Side-chain preferences of a nanobody against a Pseudomonas PilZ domain-containing protein

The surface that the nanobody covers on its target, a PilZ domain-containing protein from Pseudomonas, is a patch of strands bordered by loops and the N-terminus. It mixes exposed leucines with acidic and small polar side chains. All structures and binding outcomes described here come from computation, and none has been measured.

Target sequence: MTDRARLNYLNDTLFGPIAKTIDCDVLITSITPDAFQVQVLSPVPDDLHKAHSLTIILSSGERLNGTVAHVRRLENADLEFQIDI

Starting nanobody: QGQLVESGGGLVQPGGSLRLSCADAGDGSGLLFMAWYRQAPGKERELVARITDSGNIAYADFVKGRFTISRDNAKSTLYLQMNSLKPEDTAMYYCARSVRISGTRIYTYWGQGTRVTVSA

Here is the predicted structure of the unmutated complex.
Amino acid sequence: MTDRARLNYLNDTLFGPIAKTIDCDVLITSITPDAFQVQVLSPVPDDLHKAHSLTIILSSGERLNGTVAHVRRLENADLEFQIDI
Amino acid sequence: QGQLVESGGGLVQPGGSLRLSCADAGDGSGLLFMAWYRQAPGKERELVARITDSGNIAYADFVKGRFTISRDNAKSTLYLQMNSLKPEDTAMYYCARSVRISGTRIYTYWGQGTRVTVSA
Repeated sequence: MTDRARLNYLNDTLFGPIAKTIDCDVLITSITPDAFQVQVLSPVPDDLHKAHSLTIILSSGERLNGTVAHVRRLENADLEFQIDI
Repeated sequence: QGQLVESGGGLVQPGGSLRLSCADAGDGSGLLFMAWYRQAPGKERELVARITDSGNIAYADFVKGRFTISRDNAKSTLYLQMNSLKPEDTAMYYCARSVRISGTRIYTYWGQGTRVTVSA
């Protein structure tokens, strides 16, 4: 089931870390005690793939937060993240 | 060949309108979202509009209110109403359906496309 979420992400830049917030549709594809996998549905900001941490606030108010372990762009332009909690 | 059949493309003058249709012969199991993509010659395929299983809709920035995505759940048909068409909208338009197959497995089905040409 897809969900409309608020996503806070942190990128490192030449000028230090930058935090950004977007509203997006997400699909949580896997949850374990120590990690989760999320597909963020396009359109996405051009810099989202550079994020090293994500906080996801689901429509329920539930909050998921962690460090990006892996990211890949899918053929449909969505981004798939593996996040360590 | 797939379960998706697009129609409604054609040749239209700038400022004109077209309505694209996508018939989905699947039973709706595991549906996550449906979308329209387009691909112009020499360019990558890009999202136009998406509607999710929960009814949330997103549009690419270039749409700027000119297109409307909708879905008729009773007939399993996806539509794209395209108004105020511009020459840069000329492309092959593809219907896509993403479904959950099992567990964490997600698969996207693509139609063969319908051609839209906008020229004076």

At the outset, binder L32 and I106 lie against target L27, and binder F33 and R50 against target L41. In CDR2, binder T52, D53 and N56 cover target T2 and D25, while framework residues Y37 and L47 meet target loop residues N76 and S42. Each variant is made from the template, the best design so far, and compared with it. Mutated residues always belong to the binder.

1. R100I replaces a CDR3 arginine that lightly brushes target M1, L27, I28 and T29. The variant scores below the template and is set aside. It cannot be placed reliably on the target, so any explanation is tentative, but a short, branched hydrocarbon may lack the reach and polar tip that serve here.

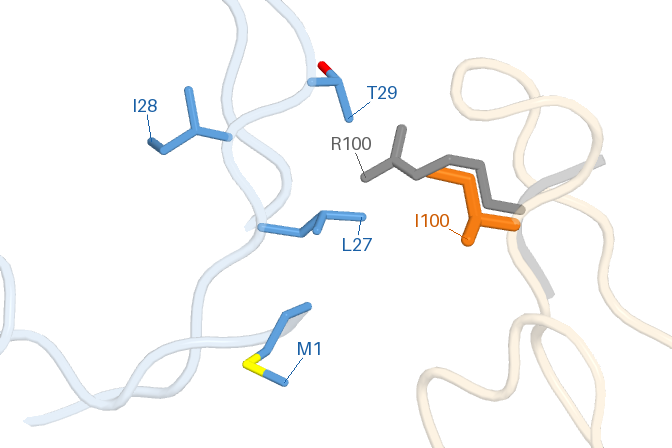
R100I beside target M1, L27, I28 and T29, with the old side chain in gray, the new one in orange and target residues in blue. Throughout, dashed lines are the polar contacts of just the one model drawn; the text follows the consensus of the predictions, so the two can differ.

2. S54T adds a methyl group to a CDR2 serine that grazes target T2. The mutation is predicted to strengthen binding and enters the template. T54 rests against target M1, which suggests that threonine fills some space at the target's N-terminus while keeping a hydroxyl.

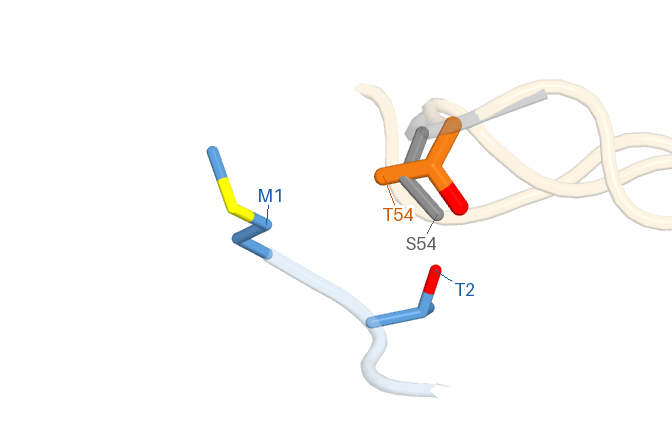
S54T beside target M1 and T2.

3. R50K and T104V are made together. In CDR2, R50 lies against target D25 and L41, forms a salt bridge with that aspartate and hydrogen-bonds to the backbone of target S42; in CDR3, T104 skims target T29 and S30. The pair comes out far behind in the prediction, with no dependable binding geometry. The richer contacts of R50 make it the likelier cause, although this variant does not separate the two.

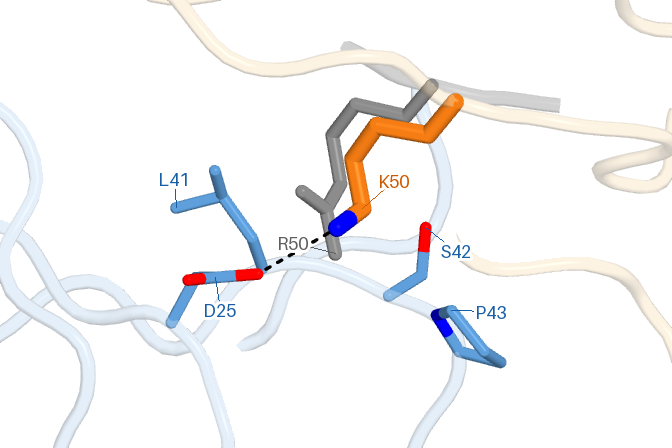
R50K among target D25, L41, S42 and P43.

4. D53M, Y59A, T104S and T108R span CDR2 and CDR3. D53 hydrogen-bonds to the backbone and side chain of target T2, whereas the others make marginal contact: Y59 with target P43, T104 with target T29 and S30, and T108 with target N76. The variant scores far below the template, and its placement is uncertain. Methionine cannot reproduce the aspartate's hydrogen bonds, but any of the mutations could contribute.

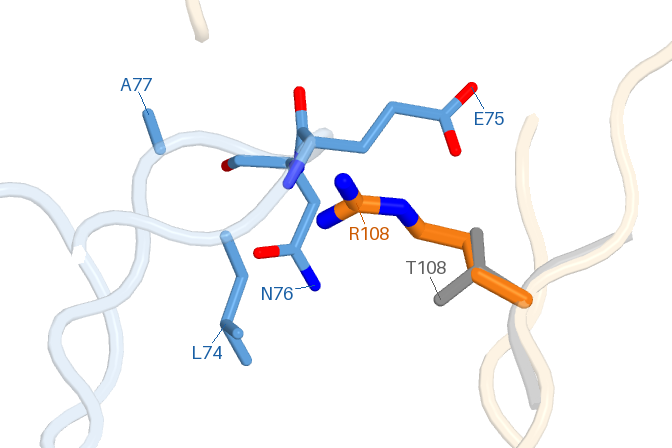
T108R, overlaid on the template's pose, near target L74, E75, N76 and A77.

5. G103P puts proline in place of a CDR3 glycine that has no lasting contact with the target. Predicted binding is essentially unchanged, and the template keeps glycine. P103 just reaches target T29, so the loop seems to tolerate a stiffer residue without gaining from it.

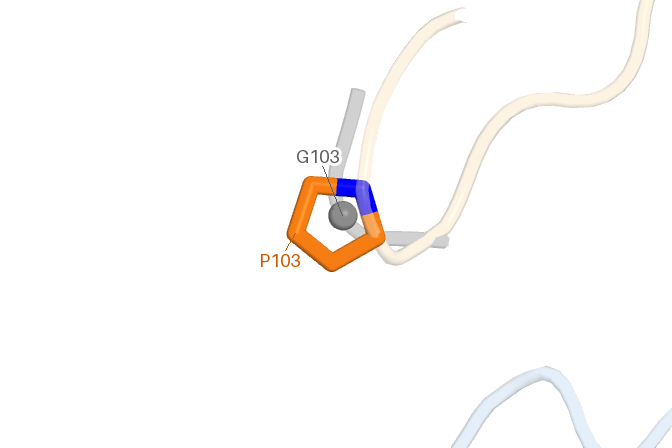
G103P, with no target residue near enough to draw.

6. G28K and T54V alter a CDR1 glycine with no persistent target contact and the threonine resting on target M1. Together they are predicted to weaken binding greatly, and no trustworthy complex emerges. Valine keeps threonine's shape but lacks its hydroxyl, while lysine may restrict a backbone that needs glycine; either could be responsible.

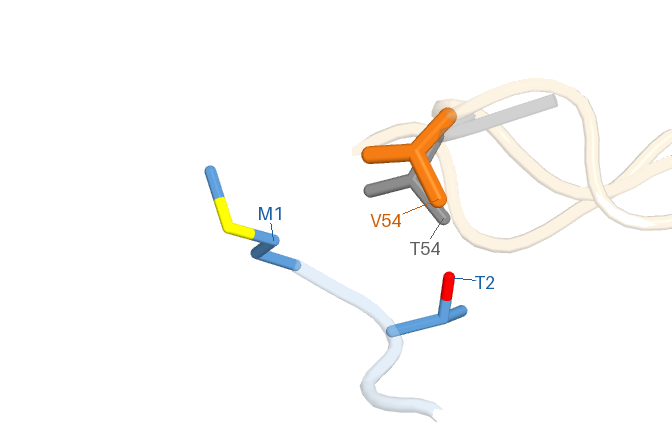
T54V, overlaid on the template's pose, beside target M1 and T2.

7. R50K alone changes the arginine that engages target D25, L41 and S42. The variant scores far below the template and has no reliable placement. This mutation is enough to account for variant 3, leaving the effect of T104V unknown. Since lysine keeps the positive charge, the site probably needs arginine's reach and broad guanidinium group to bond with the aspartate and the backbone at once.

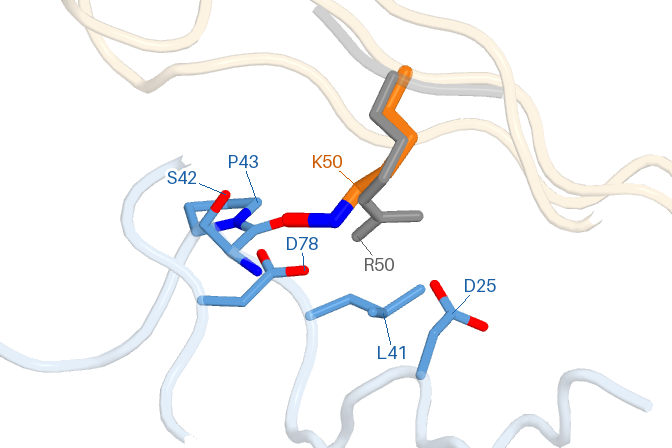
R50K with target D25, L41, S42, P43 and D78.

8. L32N, D53N, N56W and I106L involve every CDR. L32 lies against target L27, D53 bonds to target T2, N56 leans on target R4 and hydrogen-bonds to target D25, and I106 grazes target T29 and Q39. In the prediction the combination falls far behind, without a well-defined complex. Lost hydrophobic contact, altered hydrogen bonds and tryptophan's bulk are all plausible causes that cannot be told apart.

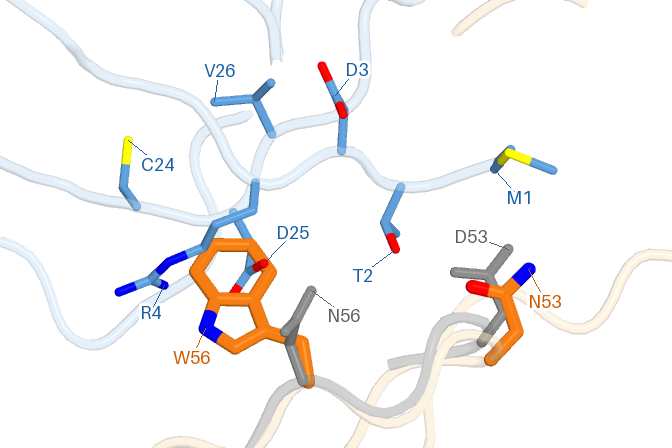
N56W and D53N, overlaid on the template's pose, near target residues including T2, R4 and D25.

9. D53E lengthens by one methylene the aspartate that hydrogen-bonds to target T2. The change is predicted to weaken binding sharply. The new contacts cannot be assigned with confidence, but because charge is conserved, the exact position of the carboxylate appears to matter.

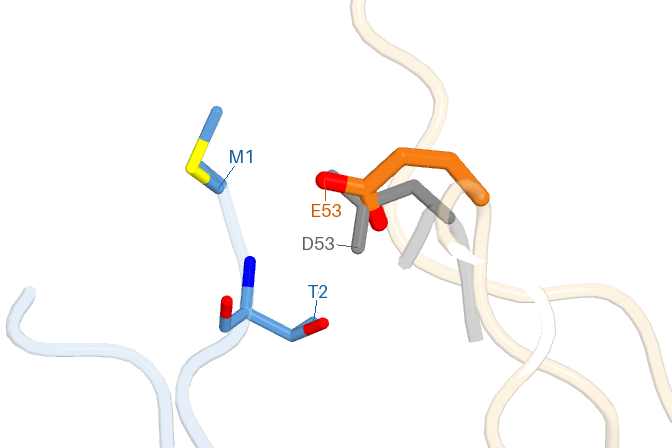
D53E, overlaid on the template's pose, beside target M1 and T2.

10. T104D introduces an acid where threonine skims target T29 and S30. This variant comes out ahead in the prediction, and T104D joins S54T in the template. D104 makes only a glancing contact with target T29, so the contacts do not explain the gain.

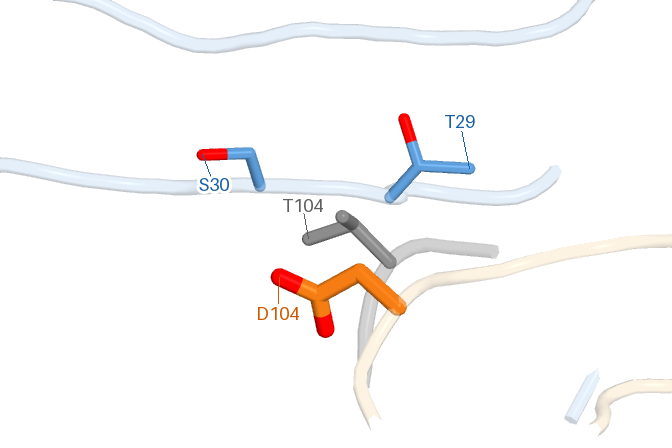
T104D beside target T29 and S30.

11. F33H, D53Q, Y59F and R100W are combined. F33 in CDR1 covers target L41, and D53 presses against and bonds to target T2; Y59 brushes target P43, as R100 does target M1, L27 and I28. The result scores far below the template and cannot be positioned reliably. Variants 1 and 9 cast suspicion on positions 100 and 53, though neither mutation is isolated here.

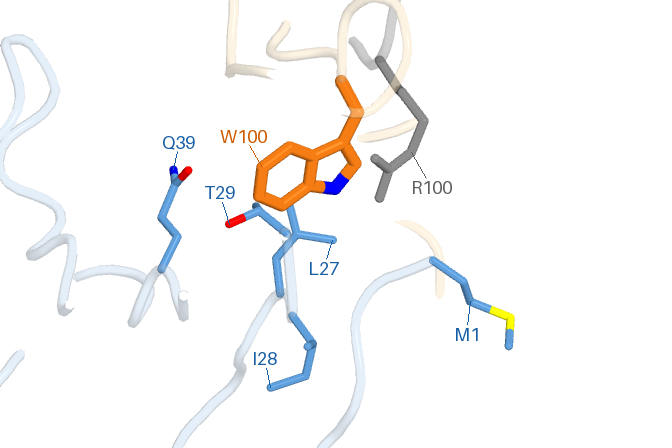
R100W, overlaid on the template's pose, near target M1, L27, I28, T29 and Q39.

12. G103P returns, now next to D104, at a glycine that still has no stable partner on the target. The variant scores about level with the template and is not retained. P103 grazes target T29 and binder L32 gains contact with target M1, but these additions seem too minor to matter.

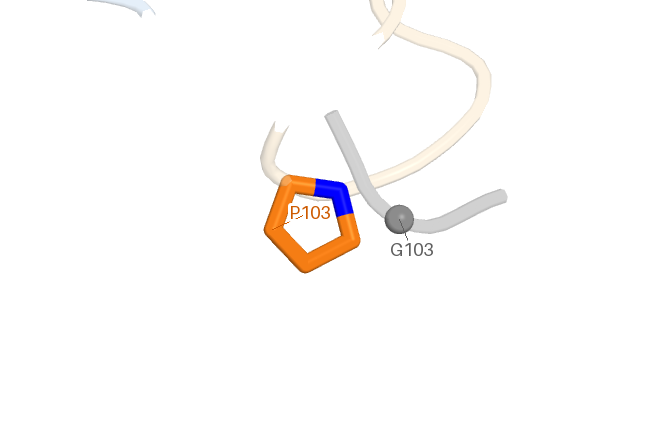
G103P, with no target residue within drawing distance.

13. R50G and T52I remove the side chain that links target D25, L41 and S42 and enlarge a threonine seated against target T2 and D25. A large weakening of binding is predicted, with no convincing arrangement of the complex. Losing the arginine's salt bridge may be sufficient, so little can be concluded about isoleucine at position 52.

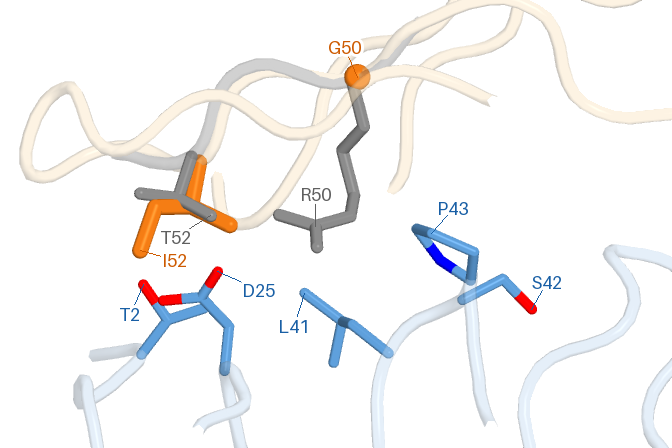
T52I and R50G, overlaid on the template's pose, with target T2, D25, L41, S42 and P43.

14. F33K and Y59W replace the phenylalanine on target L41 and the tyrosine at the edge of target P43. The variant scores above the template, and both mutations are carried forward. K33 still lies along target L41 and adds a salt bridge to target D78, whereas W59 remains peripheral. Binder T108 gains a hydrogen bond to target N76, while binder R50 leaves target L41 and sits near the like charge of target R4. Lysine's hydrocarbon stem and charged tip plausibly suit the neighbouring leucine and aspartate, although its effect is not separated from that of W59.

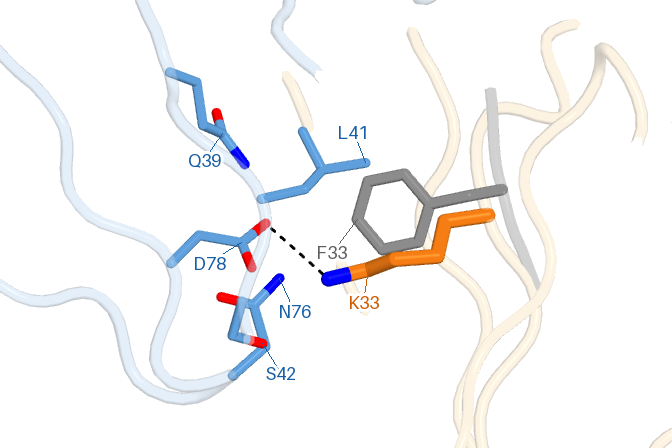
F33K among target Q39, L41, S42, N76 and D78.

15. R50S shortens the arginine that, while now close to target R4, still pairs with target D25 and bonds to the backbone of target S42. It comes out far behind in the prediction, and the binding geometry is unresolved. Any relief of charge repulsion is apparently outweighed by the loss of bonds that serine is too short to make.

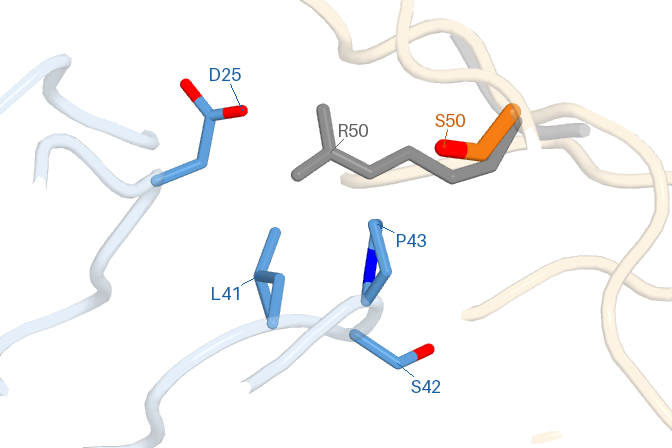
R50S with target D25, L41, S42 and P43.

16. W59Y, G103P, D104T and T108D restore two starting residues and change two others in CDR3. Beforehand, W59 brushes target P43, G103 has no settled contact, D104 rests on target T29 and T108 hydrogen-bonds to target N76. The combination is predicted to strengthen binding and becomes the template. D108 keeps the hydrogen bond and also fits against target N76, while Y59, P103 and T104 touch the target only lightly. Binder L32, R50 and N56 gain close contact with target M1, L41 and D25, respectively, and binder W110 loses target E75. T108D is a plausible contributor, given that G103P alone is neutral, but the gain can be assigned only to the set.

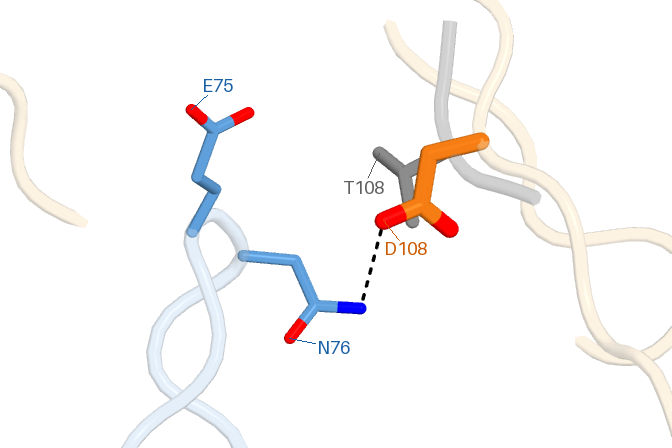
T108D beside target E75 and N76.

17. Y107K exchanges a CDR3 tyrosine that makes no sustained target contact. The prediction puts the variant on a par with the template, which stays as it is. K107 likewise finds no partner. Elsewhere, binder T54 gains a hydrogen bond to target T2, while binder R50 loses contact with target L41 and binder R100 loses its bond to the backbone of target I28; these shifts may roughly cancel.

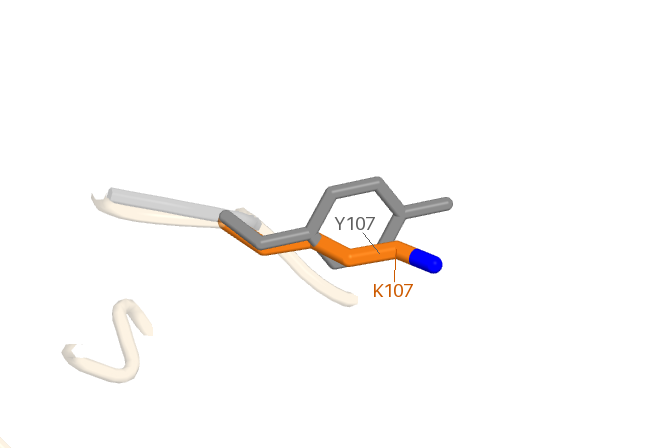
Y107K, with no target residue close enough to show.

18. R50H puts an imidazole ring in place of the arginine that contacts target D25, L41 and S42. The variant scores far below the template. H50 still touches target D25 and L41 and bonds to the backbone of target S42, but the salt bridge becomes a hydrogen bond. Binder K33 also loses target L41, and binder N56 leaves target D25 for target R4. The shorter, mostly neutral histidine probably cannot supply the charge pairing or support the neighbouring contacts.

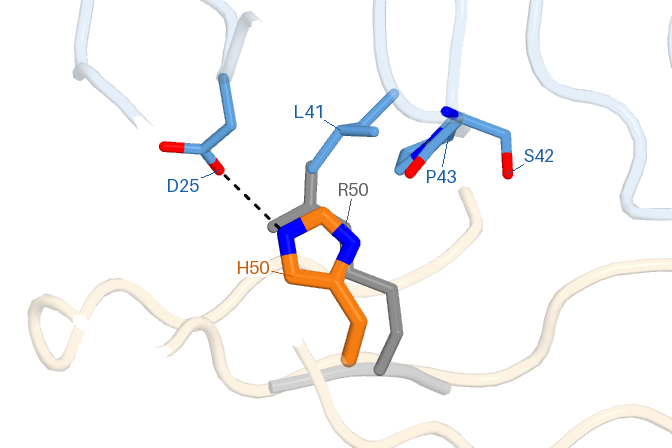
R50H among target D25, L41, S42 and P43.

The best design is variant 16, which differs from the start by F33K, S54T, G103P and T108D. It scores far above the starting nanobody, and its interface is predicted with confidence.

Final nanobody: QGQLVESGGGLVQPGGSLRLSCADAGDGSGLLKMAWYRQAPGKERELVARITDTGNIAYADFVKGRFTISRDNAKSTLYLQMNSLKPEDTAMYYCARSVRISPTRIYDYWGQGTRVTVSA

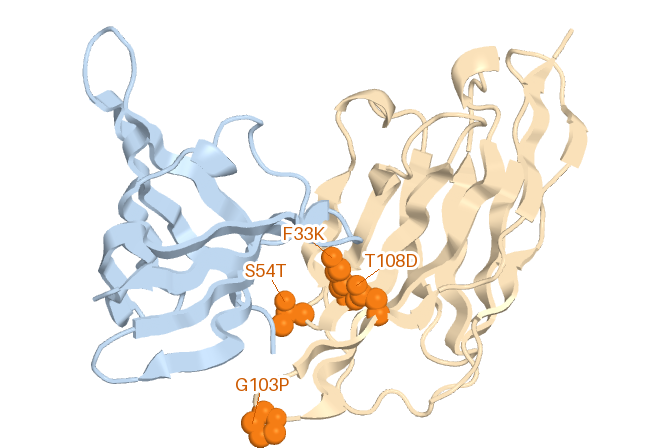
The whole final complex, with the target in pale blue, the binder in pale orange and side chains that differ from the start as orange spheres.

Against this target, the predictions favor a closely fitted, polar CDR2. Binder position 50 calls for arginine, which joins target D25 to the backbone of target S42, and position 53 for aspartate, which holds target T2. Threonine is preferred to serine at position 54, against target M1, and arginine to isoleucine at position 100, which in the final model bonds to the backbone of target I28.

With less certainty, because they arrive alongside other mutations, the predictions favor lysine at binder position 33, spanning target L41 and D78, and aspartate at 108, which joins binder Y37 and W110 around target N76. The best design also keeps hydrophobic L32 and I106 over target L27, and small polar T52 and N56 beside target D25. Binder positions 103 and 107 tolerate the replacements tried. The changes most clearly to avoid are those at binder R50 and D53, where even a substitution that preserves charge is predicted to weaken binding greatly.